Biochemist: The target is an inhibitor I9 domain-containing protein from Marasmiineae: MASKYIVMFKDNVSEDQIKEYAAQVNSGGGEVTQIYGLIPGFAAKITDDQLQQFQSLQGDIVASIEPDQIVTTQ

The starting minibinder is: SLVRRTVRKILARMERAAEAGVTGKNLAIIAVREVEREGVDSELLKQAVRDMVKSVMADPSISAREVVRRFRERLRQVVAEYEAQQ

Co-folded model of the target and the binder:
Amino acid sequence: MASKYIVMFKDNVSEDQIKEYAAQVNSGGGEVTQIYGLIPGFAAKITDDQLQQFQSLQGDIVASIEPDQIVTTQ
Amino acid sequence: SLVRRTVRKILARMERAAEAGVTGKNLAIIAVREVEREGVDSELLKQAVRDMVKSVMADPSISAREVVRRFRERLRQVVAEYEAQQ
Repeated sequence: MASKYIVMFKDNVSEDQIKEYAAQVNSGGGEVTQIYGLIPGFAAKITDDQLQQFQSLQGDIVASIEPDQIVTTQ
Repeated sequence: SLVRRTVRKILARMERAAEAGVTGKNLAIIAVREVEREGVDSELLKQAVRDMVKSVMADPSISAREVVRRFRERLRQVVAEYEAQQ
């Protein structure tokens, strides 16, 4: 089951690295919905395994992981 | 100006989301999304939003009300400063 999260990276993480992590999410059963240009991060639907992966990176390259509460309306 | 319009939209959306129970960290992302959606190219606005998002994310217990207050105060200063330079 995939749930929506916002993943933010530390300032020293390059845009290319962020895109690489986004590609890994997409290939591993998740779905990146937006890569932010203004801040180093993305919004994505991620699996429980992917969430654990990013949580293990907190304090290293990941600054914050938050449940995405911003409701999308059509 | 586009800066003033964008700030109004950010604050209106943030206030509405806060009333709906959205957490403070998620509220800060509304500002990011709105700046990117509008395509505003004011570096003054972009840097203010970056700084405020960073400050919000560094505070693990910040309330939604405090986030709205900080964004309102700072973004109003940005509009005033931007328009004084025009």

Structural biologist: Every structure and binding effect we discuss is computed, not measured.

Biochemist: In the first trial, is the binder with Leu11→His and Arg70→Gln expected to keep, gain or lose binding?

Structural biologist: It is expected to keep it. These positions, in helices 1 and 4, make no stable target contact before or after. The starting sequence remains our working design.

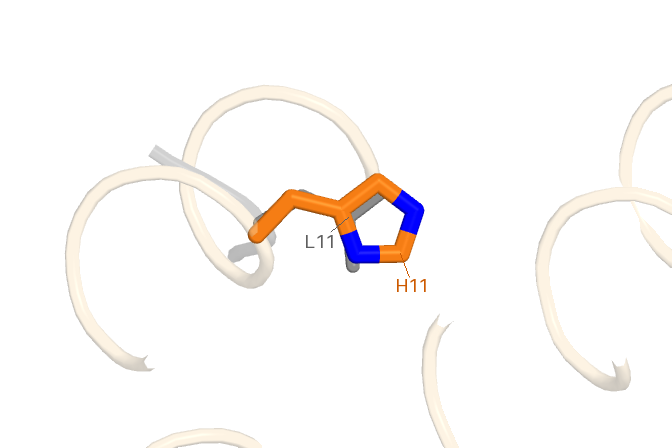
Leu11→His, old side chain gray and new orange, with no target residue (blue in other close-ups) near enough to draw. The close-ups each come from a single predicted structure, whose polar contacts are dashed; only those that persist from model to model count as bonds in the text.

Biochemist: True or false: compared with the working design, Val53→Trp changes binding very little.

Structural biologist: True, as predicted. Val53 in helix 3 rests against the target's Ile39, and tryptophan also reaches its Met8 and Pro40. The larger hydrophobic side chain fits without evident benefit, so valine stays.

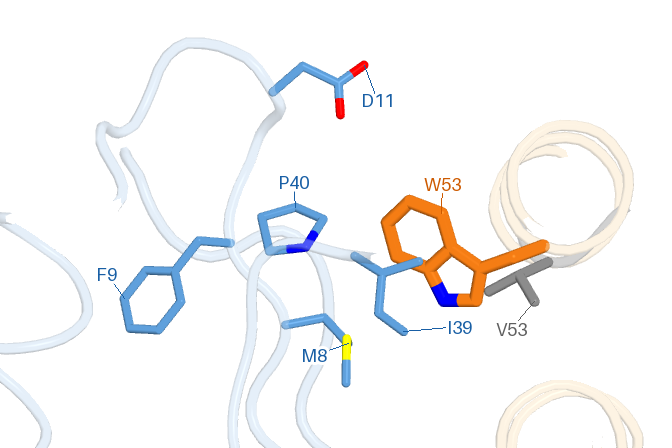
Val53→Trp with target Met8, Phe9, Asp11, Ile39 and Pro40.

Biochemist: If we make Leu2→Arg, do we lose affinity?

Structural biologist: No, predicted affinity is kept. Neither side chain engages the target from this end of helix 1, and the substitution is not adopted.

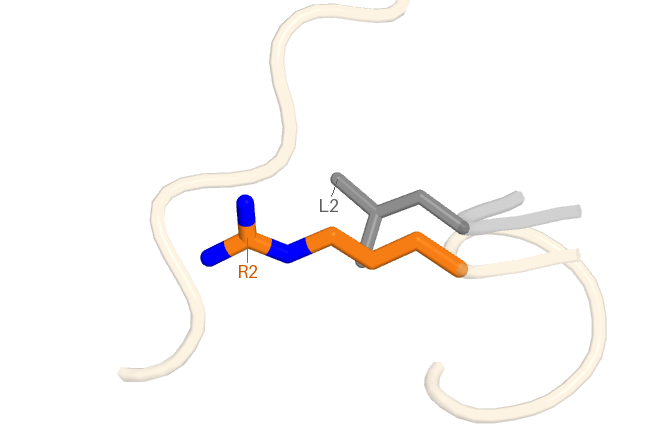
Leu2→Arg, with no target residue close enough to show.

Biochemist: True or false: with Glu36→Asn and Met57→Tyr, the binder no longer binds as well.

Structural biologist: False; it is modelled to bind just as well. In helix 2, the binder's Glu36 lies against target Tyr36 and Leu38 and hydrogen-bonds to the backbone of Gly37 and Leu38. The shorter asparagine only grazes target Gln34. In helix 3, Tyr57 keeps methionine's contact with target Met8 and adds Ser64, to which binder Lys25 now hydrogen-bonds. Gains may offset losses, and neither substitution is kept.

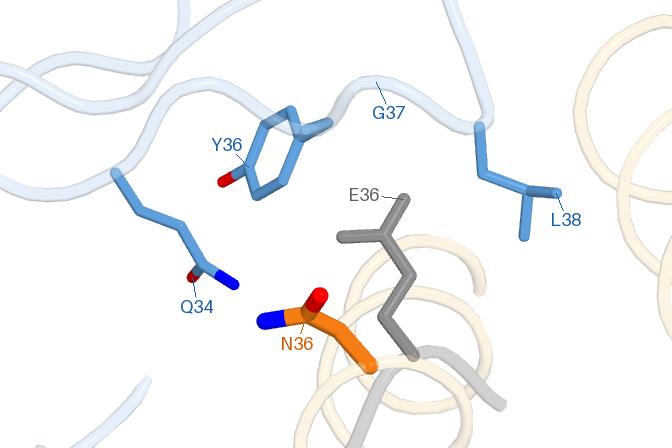
Glu36→Asn with target Gln34, Tyr36, Gly37 and Leu38.

Biochemist: Does Ala20→Arg with Lys25→Leu reduce how well the binder holds on?

Structural biologist: No, the predicted hold becomes firmer. Lys25 in helix 2 forms a salt bridge with target Glu66; leucine gives up the charge pairing but still lies against that residue. Arg20 in helix 1 brushes target Thr73, where alanine had no lasting contact. Binder Thr23 loses a hydrogen bond to target Gln69, and binder Asn26 its packing against target Ile70. These contacts don't explain the gain, and neither substitution can take sole credit. Both enter the working design.

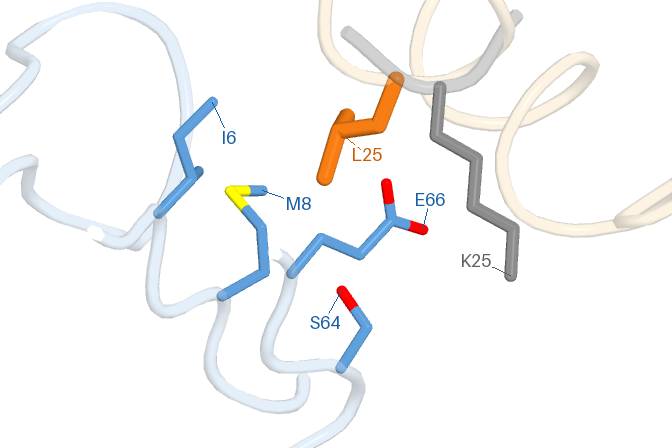
Lys25→Leu with target Ile6, Met8, Ser64 and Glu66.

Biochemist: Is the variant with Lys46→Tyr and Val53→Asp predicted to bind more strongly?

Structural biologist: No, it is predicted to bind more weakly, and is set aside. Both helix 3 positions keep their target partners, Leu38 for position 46 and Ile39 for 53. Aspartate may pay for shedding water beside a hydrophobic side chain, although tyrosine could share the blame.

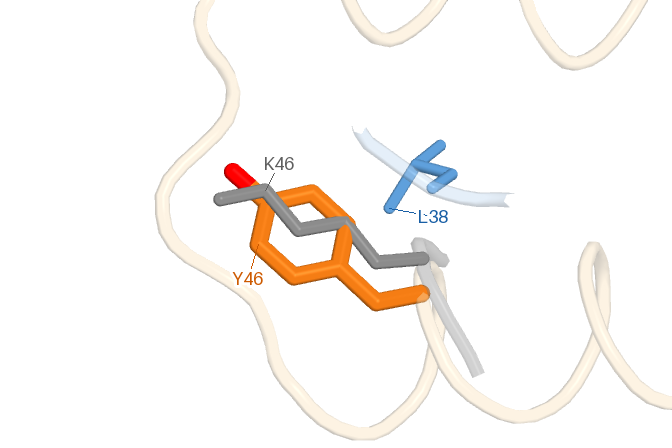
Lys46→Tyr with target Leu38.

Biochemist: Should we expect Val40→Pro to keep, gain or lose binding?

Structural biologist: The prediction is that it keeps it. This binder loop position has no persistent target contact either way, and seems to tolerate proline's restricted backbone. The working design is unchanged.

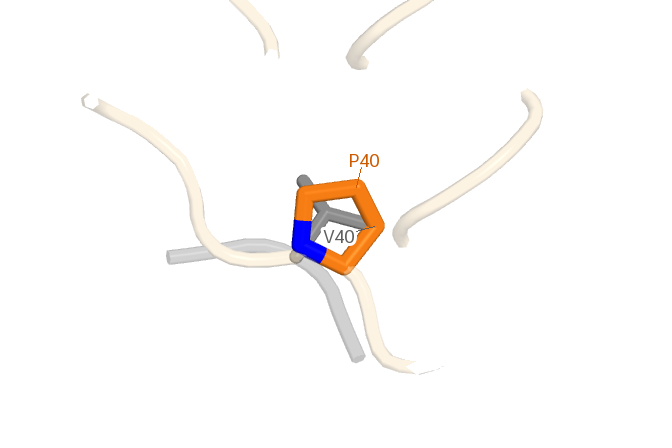
Val40→Pro, with no target residue within drawing range.

Biochemist: True or false: Thr23→Asn with Val53→Met changes binding very little.

Structural biologist: True, in the model. The binder's loop residue 23 keeps its backbone hydrogen bond to target Gln69, and as asparagine also packs there and hydrogen-bonds to target Glu66. Met53 meets target Ile39 as valine does, and binder Asn26 regains target Ile70. The extra contacts bring no clear advantage, so neither substitution carries forward.

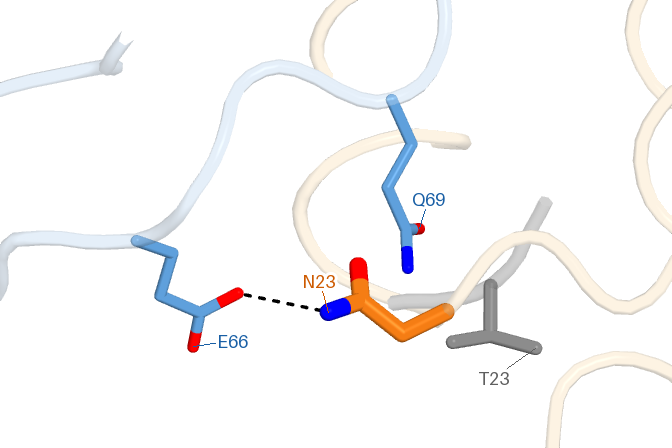
Thr23→Asn with target Glu66 and Gln69.

Biochemist: If we make Ala17→Gly, do we lose affinity?

Structural biologist: No, we gain predicted affinity. Neither residue contacts the target steadily from helix 1, but binder Thr23 and Asn26 both acquire hydrogen bonds to target Glu66. Thr23 also packs against it, while Asn26 stops packing against target Asp68. Glycine usually destabilizes a helix, yet removing the methyl group may let this region settle differently. Gly17 joins the working design.

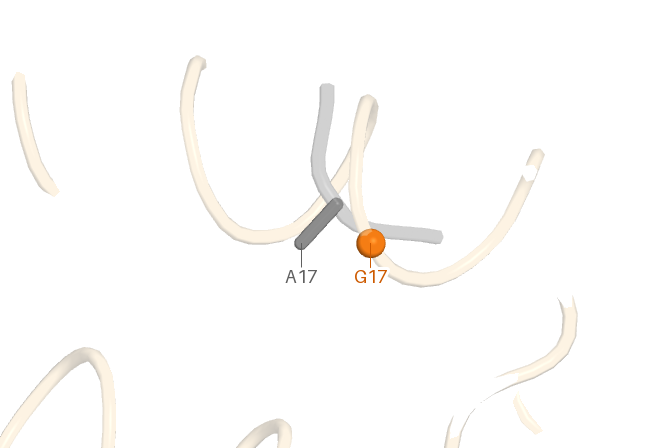
Ala17→Gly, with no target residue near enough to appear.

Biochemist: True or false: with Asn26→His and Lys54→Leu, the binder no longer binds as well as the working design.

Structural biologist: True; predicted binding is far weaker. Asn26 in helix 2 hydrogen-bonds to target Glu66 and Gln69 and to the backbone of Pro67 and Gln69. Histidine lies against target Ile6, Asp68 and Gln69, but of those bonds retains only the one to Gln69's backbone. Position 54 in helix 3 merely skims target Asp11 either way. The broken network is the likelier cause, though this trial doesn't isolate it. Both substitutions are dropped.

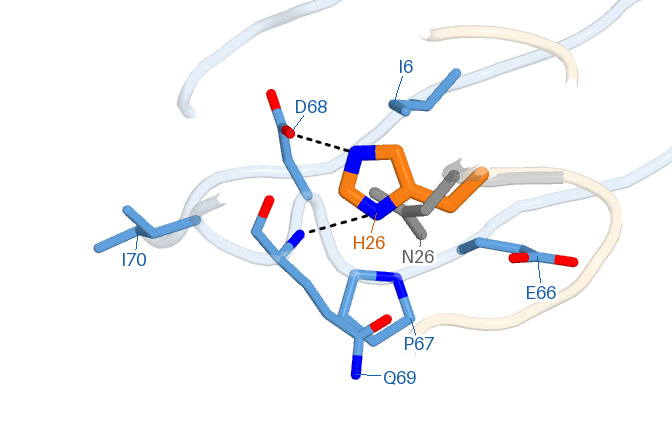
Asn26→His with target Ile6 and Glu66 through Ile70.

Biochemist: Does Leu2→Arg with Arg20→Ala loosen the binder's hold?

Structural biologist: No, the computed hold is unaffected. Neither helix 1 position has a stable target contact here, before or after. That hints that Leu25 mattered more in the earlier pair, although the binder has since changed. The working design retains Leu2 and Arg20.

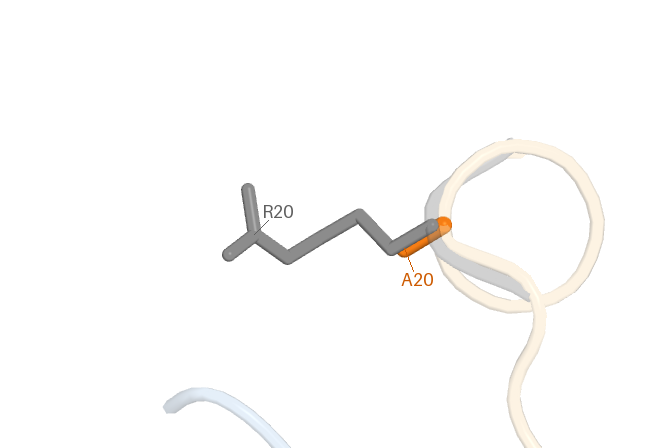
Arg20→Ala, with no target residue close enough to draw.

Biochemist: Is Asn26→Phe with Val32→Ile predicted to strengthen binding?

Structural biologist: No, it is predicted to weaken it. Phe26 touches target Ile6, Asp68, Gln69, Ile70 and Thr73, but its ring cannot replace asparagine's hydrogen bonds. Also in helix 2, Ile32 keeps valine's contacts with target Tyr36, Leu38 and Ile39. Nearby packing shifts too, with binder Ile29 trading target Tyr36 for Met8. I suspect the lost hydrogen bonds, and neither substitution stays.

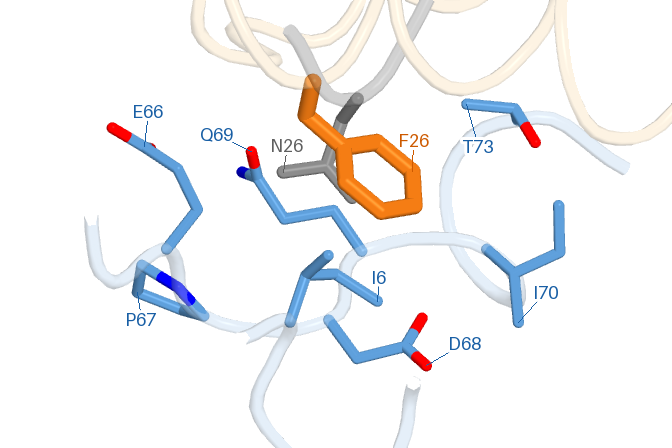
Asn26→Phe with target Ile6, Glu66 through Ile70, and Thr73.

Biochemist: Is Asn26→Thr alone expected to keep, gain or lose binding?

Structural biologist: It is expected to lose binding. Threonine still rests on target Ile70 but makes none of asparagine's hydrogen bonds. Polarity alone seems insufficient; the position probably needs an amide's reach and its ability to both donate and accept. Asn26 stays.

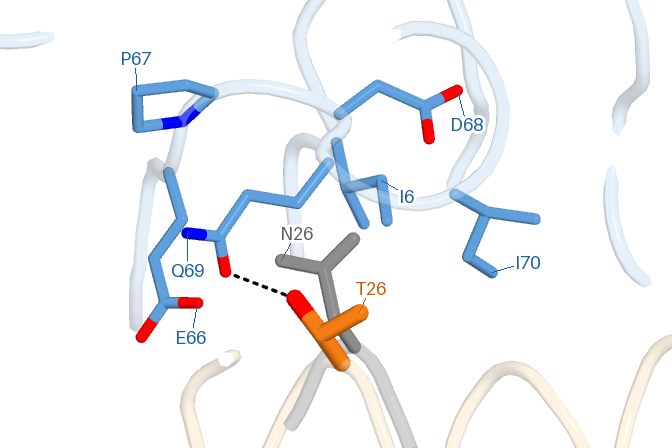
Asn26→Thr with target Ile6 and Glu66 through Ile70.

Biochemist: True or false: Arg13→Pro with Met57→Arg changes binding very little.

Structural biologist: False; modelled binding deteriorates, and the pair is discarded. Arg57 keeps the contact with target Met8 and adds a salt bridge to Asp11. Position 13 has no steady target partner either way, but proline could disrupt helix 1. Either substitution might be responsible.

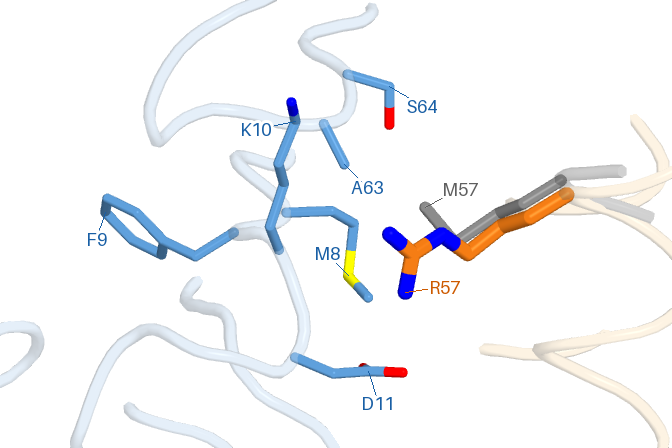
Met57→Arg with target Met8 through Asp11, Ala63 and Ser64.

Biochemist: If we make Val53→Leu and Met57→Trp, do we lose affinity?

Structural biologist: Yes, predicted affinity falls. Leu53 still meets target Ile39, and Trp57 touches target Ala63 as well as Met8. Binder Arg50 gains a hydrogen bond to target Leu38's backbone, but binder Thr23 and Leu25 lose target Glu66 and Met8, respectively. The combined bulk may shift how the binder sits. Neither is kept.

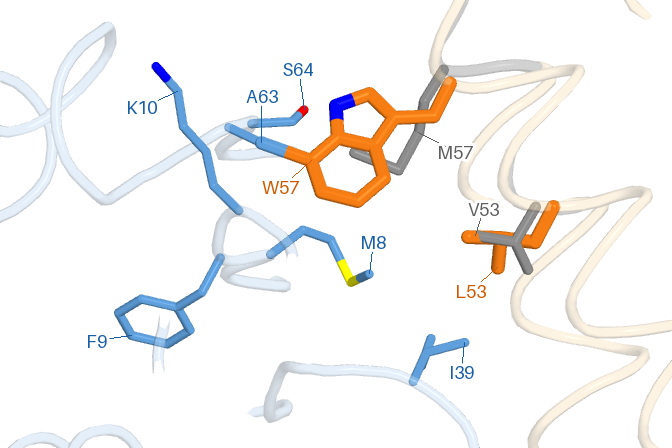
Met57→Trp and Val53→Leu with target Met8 through Lys10, Ile39, Ala63 and Ser64.

Biochemist: True or false: with Met57→Arg alone, the binder no longer binds as well.

Structural biologist: True, it is predicted to bind less well, even without Pro13. Arginine still contacts target Met8, this time with no salt bridge. Binder Thr23 lets go of target Glu66, and binder Asn26 loses a hydrogen bond to target Gln69. A charged group probably suits the nonpolar Met8 poorly, so the binder keeps methionine.

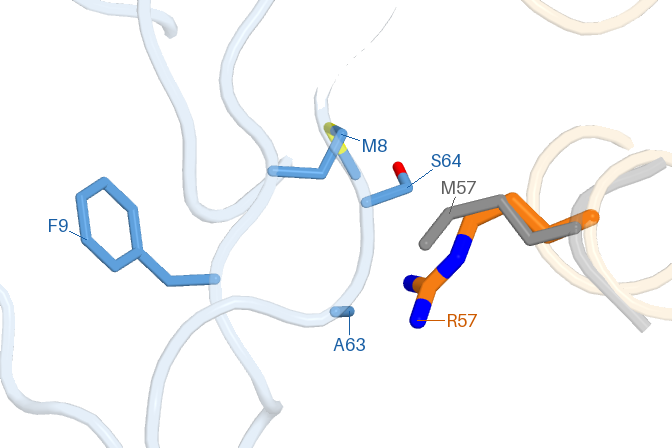
Met57→Arg with target Met8, Phe9, Ala63 and Ser64.

Biochemist: Does Arg33→Glu reduce the binder's hold?

Structural biologist: No, the predicted hold is about the same. Arg33 in helix 2 packs against and hydrogen-bonds to target Tyr36, and forms a salt bridge with Asp68. Glutamate loses these and puts a negative charge near that aspartate, so the contacts don't explain the tolerance. Arg33 remains.

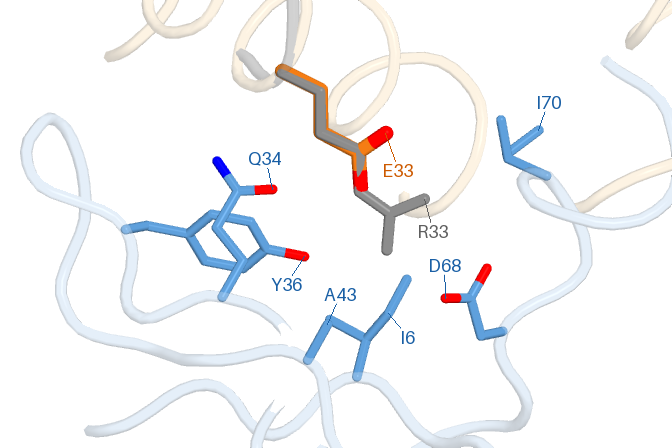
Arg33→Glu with target Ile6, Gln34, Tyr36, Ala43, Asp68 and Ile70.

Biochemist: Is the variant with Asn26→Gln and Leu27→Ala predicted to bind more strongly?

Structural biologist: Yes, its predicted binding is stronger. Glutamine preserves the amide, the hydrogen bonds to target Glu66 and the backbone of Pro67 and Gln69, and the contact with Ile70. It gives up asparagine's other Gln69 contacts but reaches target Ile6. Binder Arg20 now meets target Val71, while binder Thr23 loses its backbone bond to Gln69. Position 27 in helix 2 has no lasting target contact either way. The longer amide may fit better, though Ala27 could help indirectly. Both enter the working design.

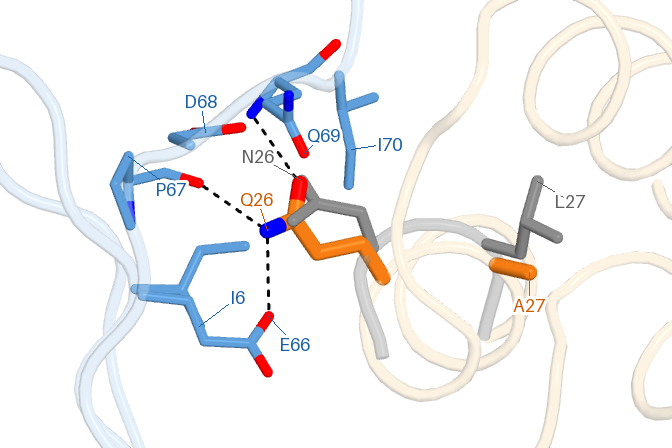
Asn26→Gln and Leu27→Ala with target Ile6 and Glu66 through Ile70.

Biochemist: Is Gly21→Thr with Glu36→Ile expected to keep, gain or lose binding?

Structural biologist: It is expected to keep it. The binder's loop position 21 only grazes target Gln69 in either form. Ile36 stays against target Tyr36 but loses glutamate's packing with Leu38 and its hydrogen bonds to Gln34 and the backbone of Gly37 and Leu38. Those bonds appear dispensable, but neither substitution is adopted.

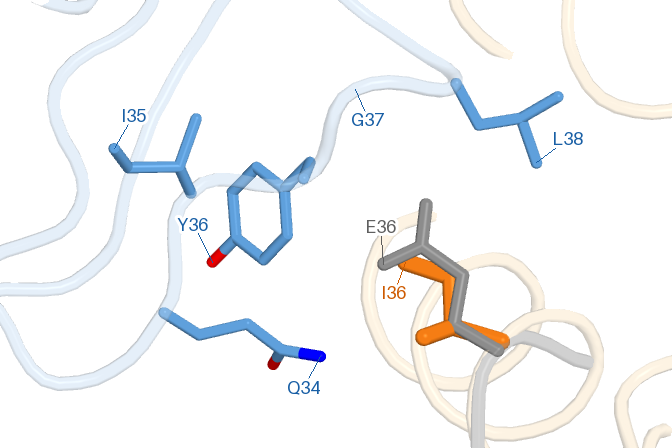
Glu36→Ile with target Gln34 through Leu38.

Biochemist: Which design is best overall?

Structural biologist: The one carrying Ala17→Gly, Ala20→Arg, Lys25→Leu, Asn26→Gln and Leu27→Ala. It is predicted to bind far better than the start, with a confidently modelled interface: SLVRRTVRKILARMERGAERGVTGLQAAIIAVREVEREGVDSELLKQAVRDMVKSVMADPSISAREVVRRFRERLRQVVAEYEAQQ

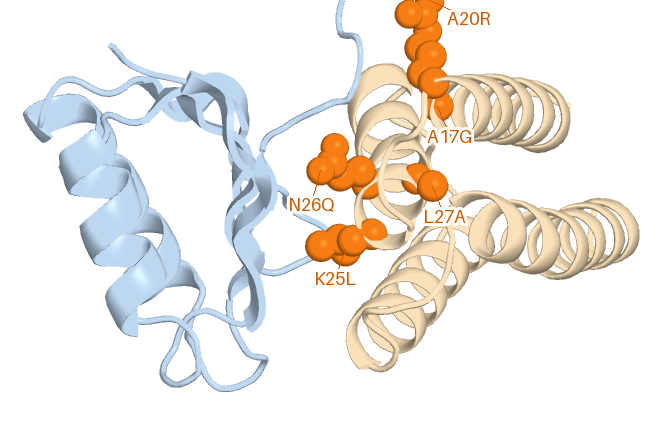
The final complex, target pale blue and binder pale orange, with side chains that differ from the start as orange spheres.

Biochemist: What does this target want from a binder?

Structural biologist: The predictions favor an amide at binder position 26, hydrogen-bonding to target Glu66 and the backbone of Pro67 and Gln69. Glutamine, paired with Ala27, does best. They also favor Leu25 against Glu66, introduced with Arg20, and Gly17, which seems to act indirectly.

Hydrophobic side chains carry much of the remaining modelled interface. Binder Ile29, Ile30, Val32 and Val35 cover target Ile6, Met8, Tyr36, Leu38, Ile39 and Ile70, while binder Val53 and Met57 meet Ile39 and Met8. Position 53 can accept larger nonpolar residues without clear gain, and the polar contacts of binder Arg33 and Glu36 appear replaceable.

The predictions disfavor Thr26 and Arg57 in the binder. On the less certain evidence of paired substitutions, they also argue against an aromatic ring at 26, Asp53 with Tyr46, and Leu53 with Trp57.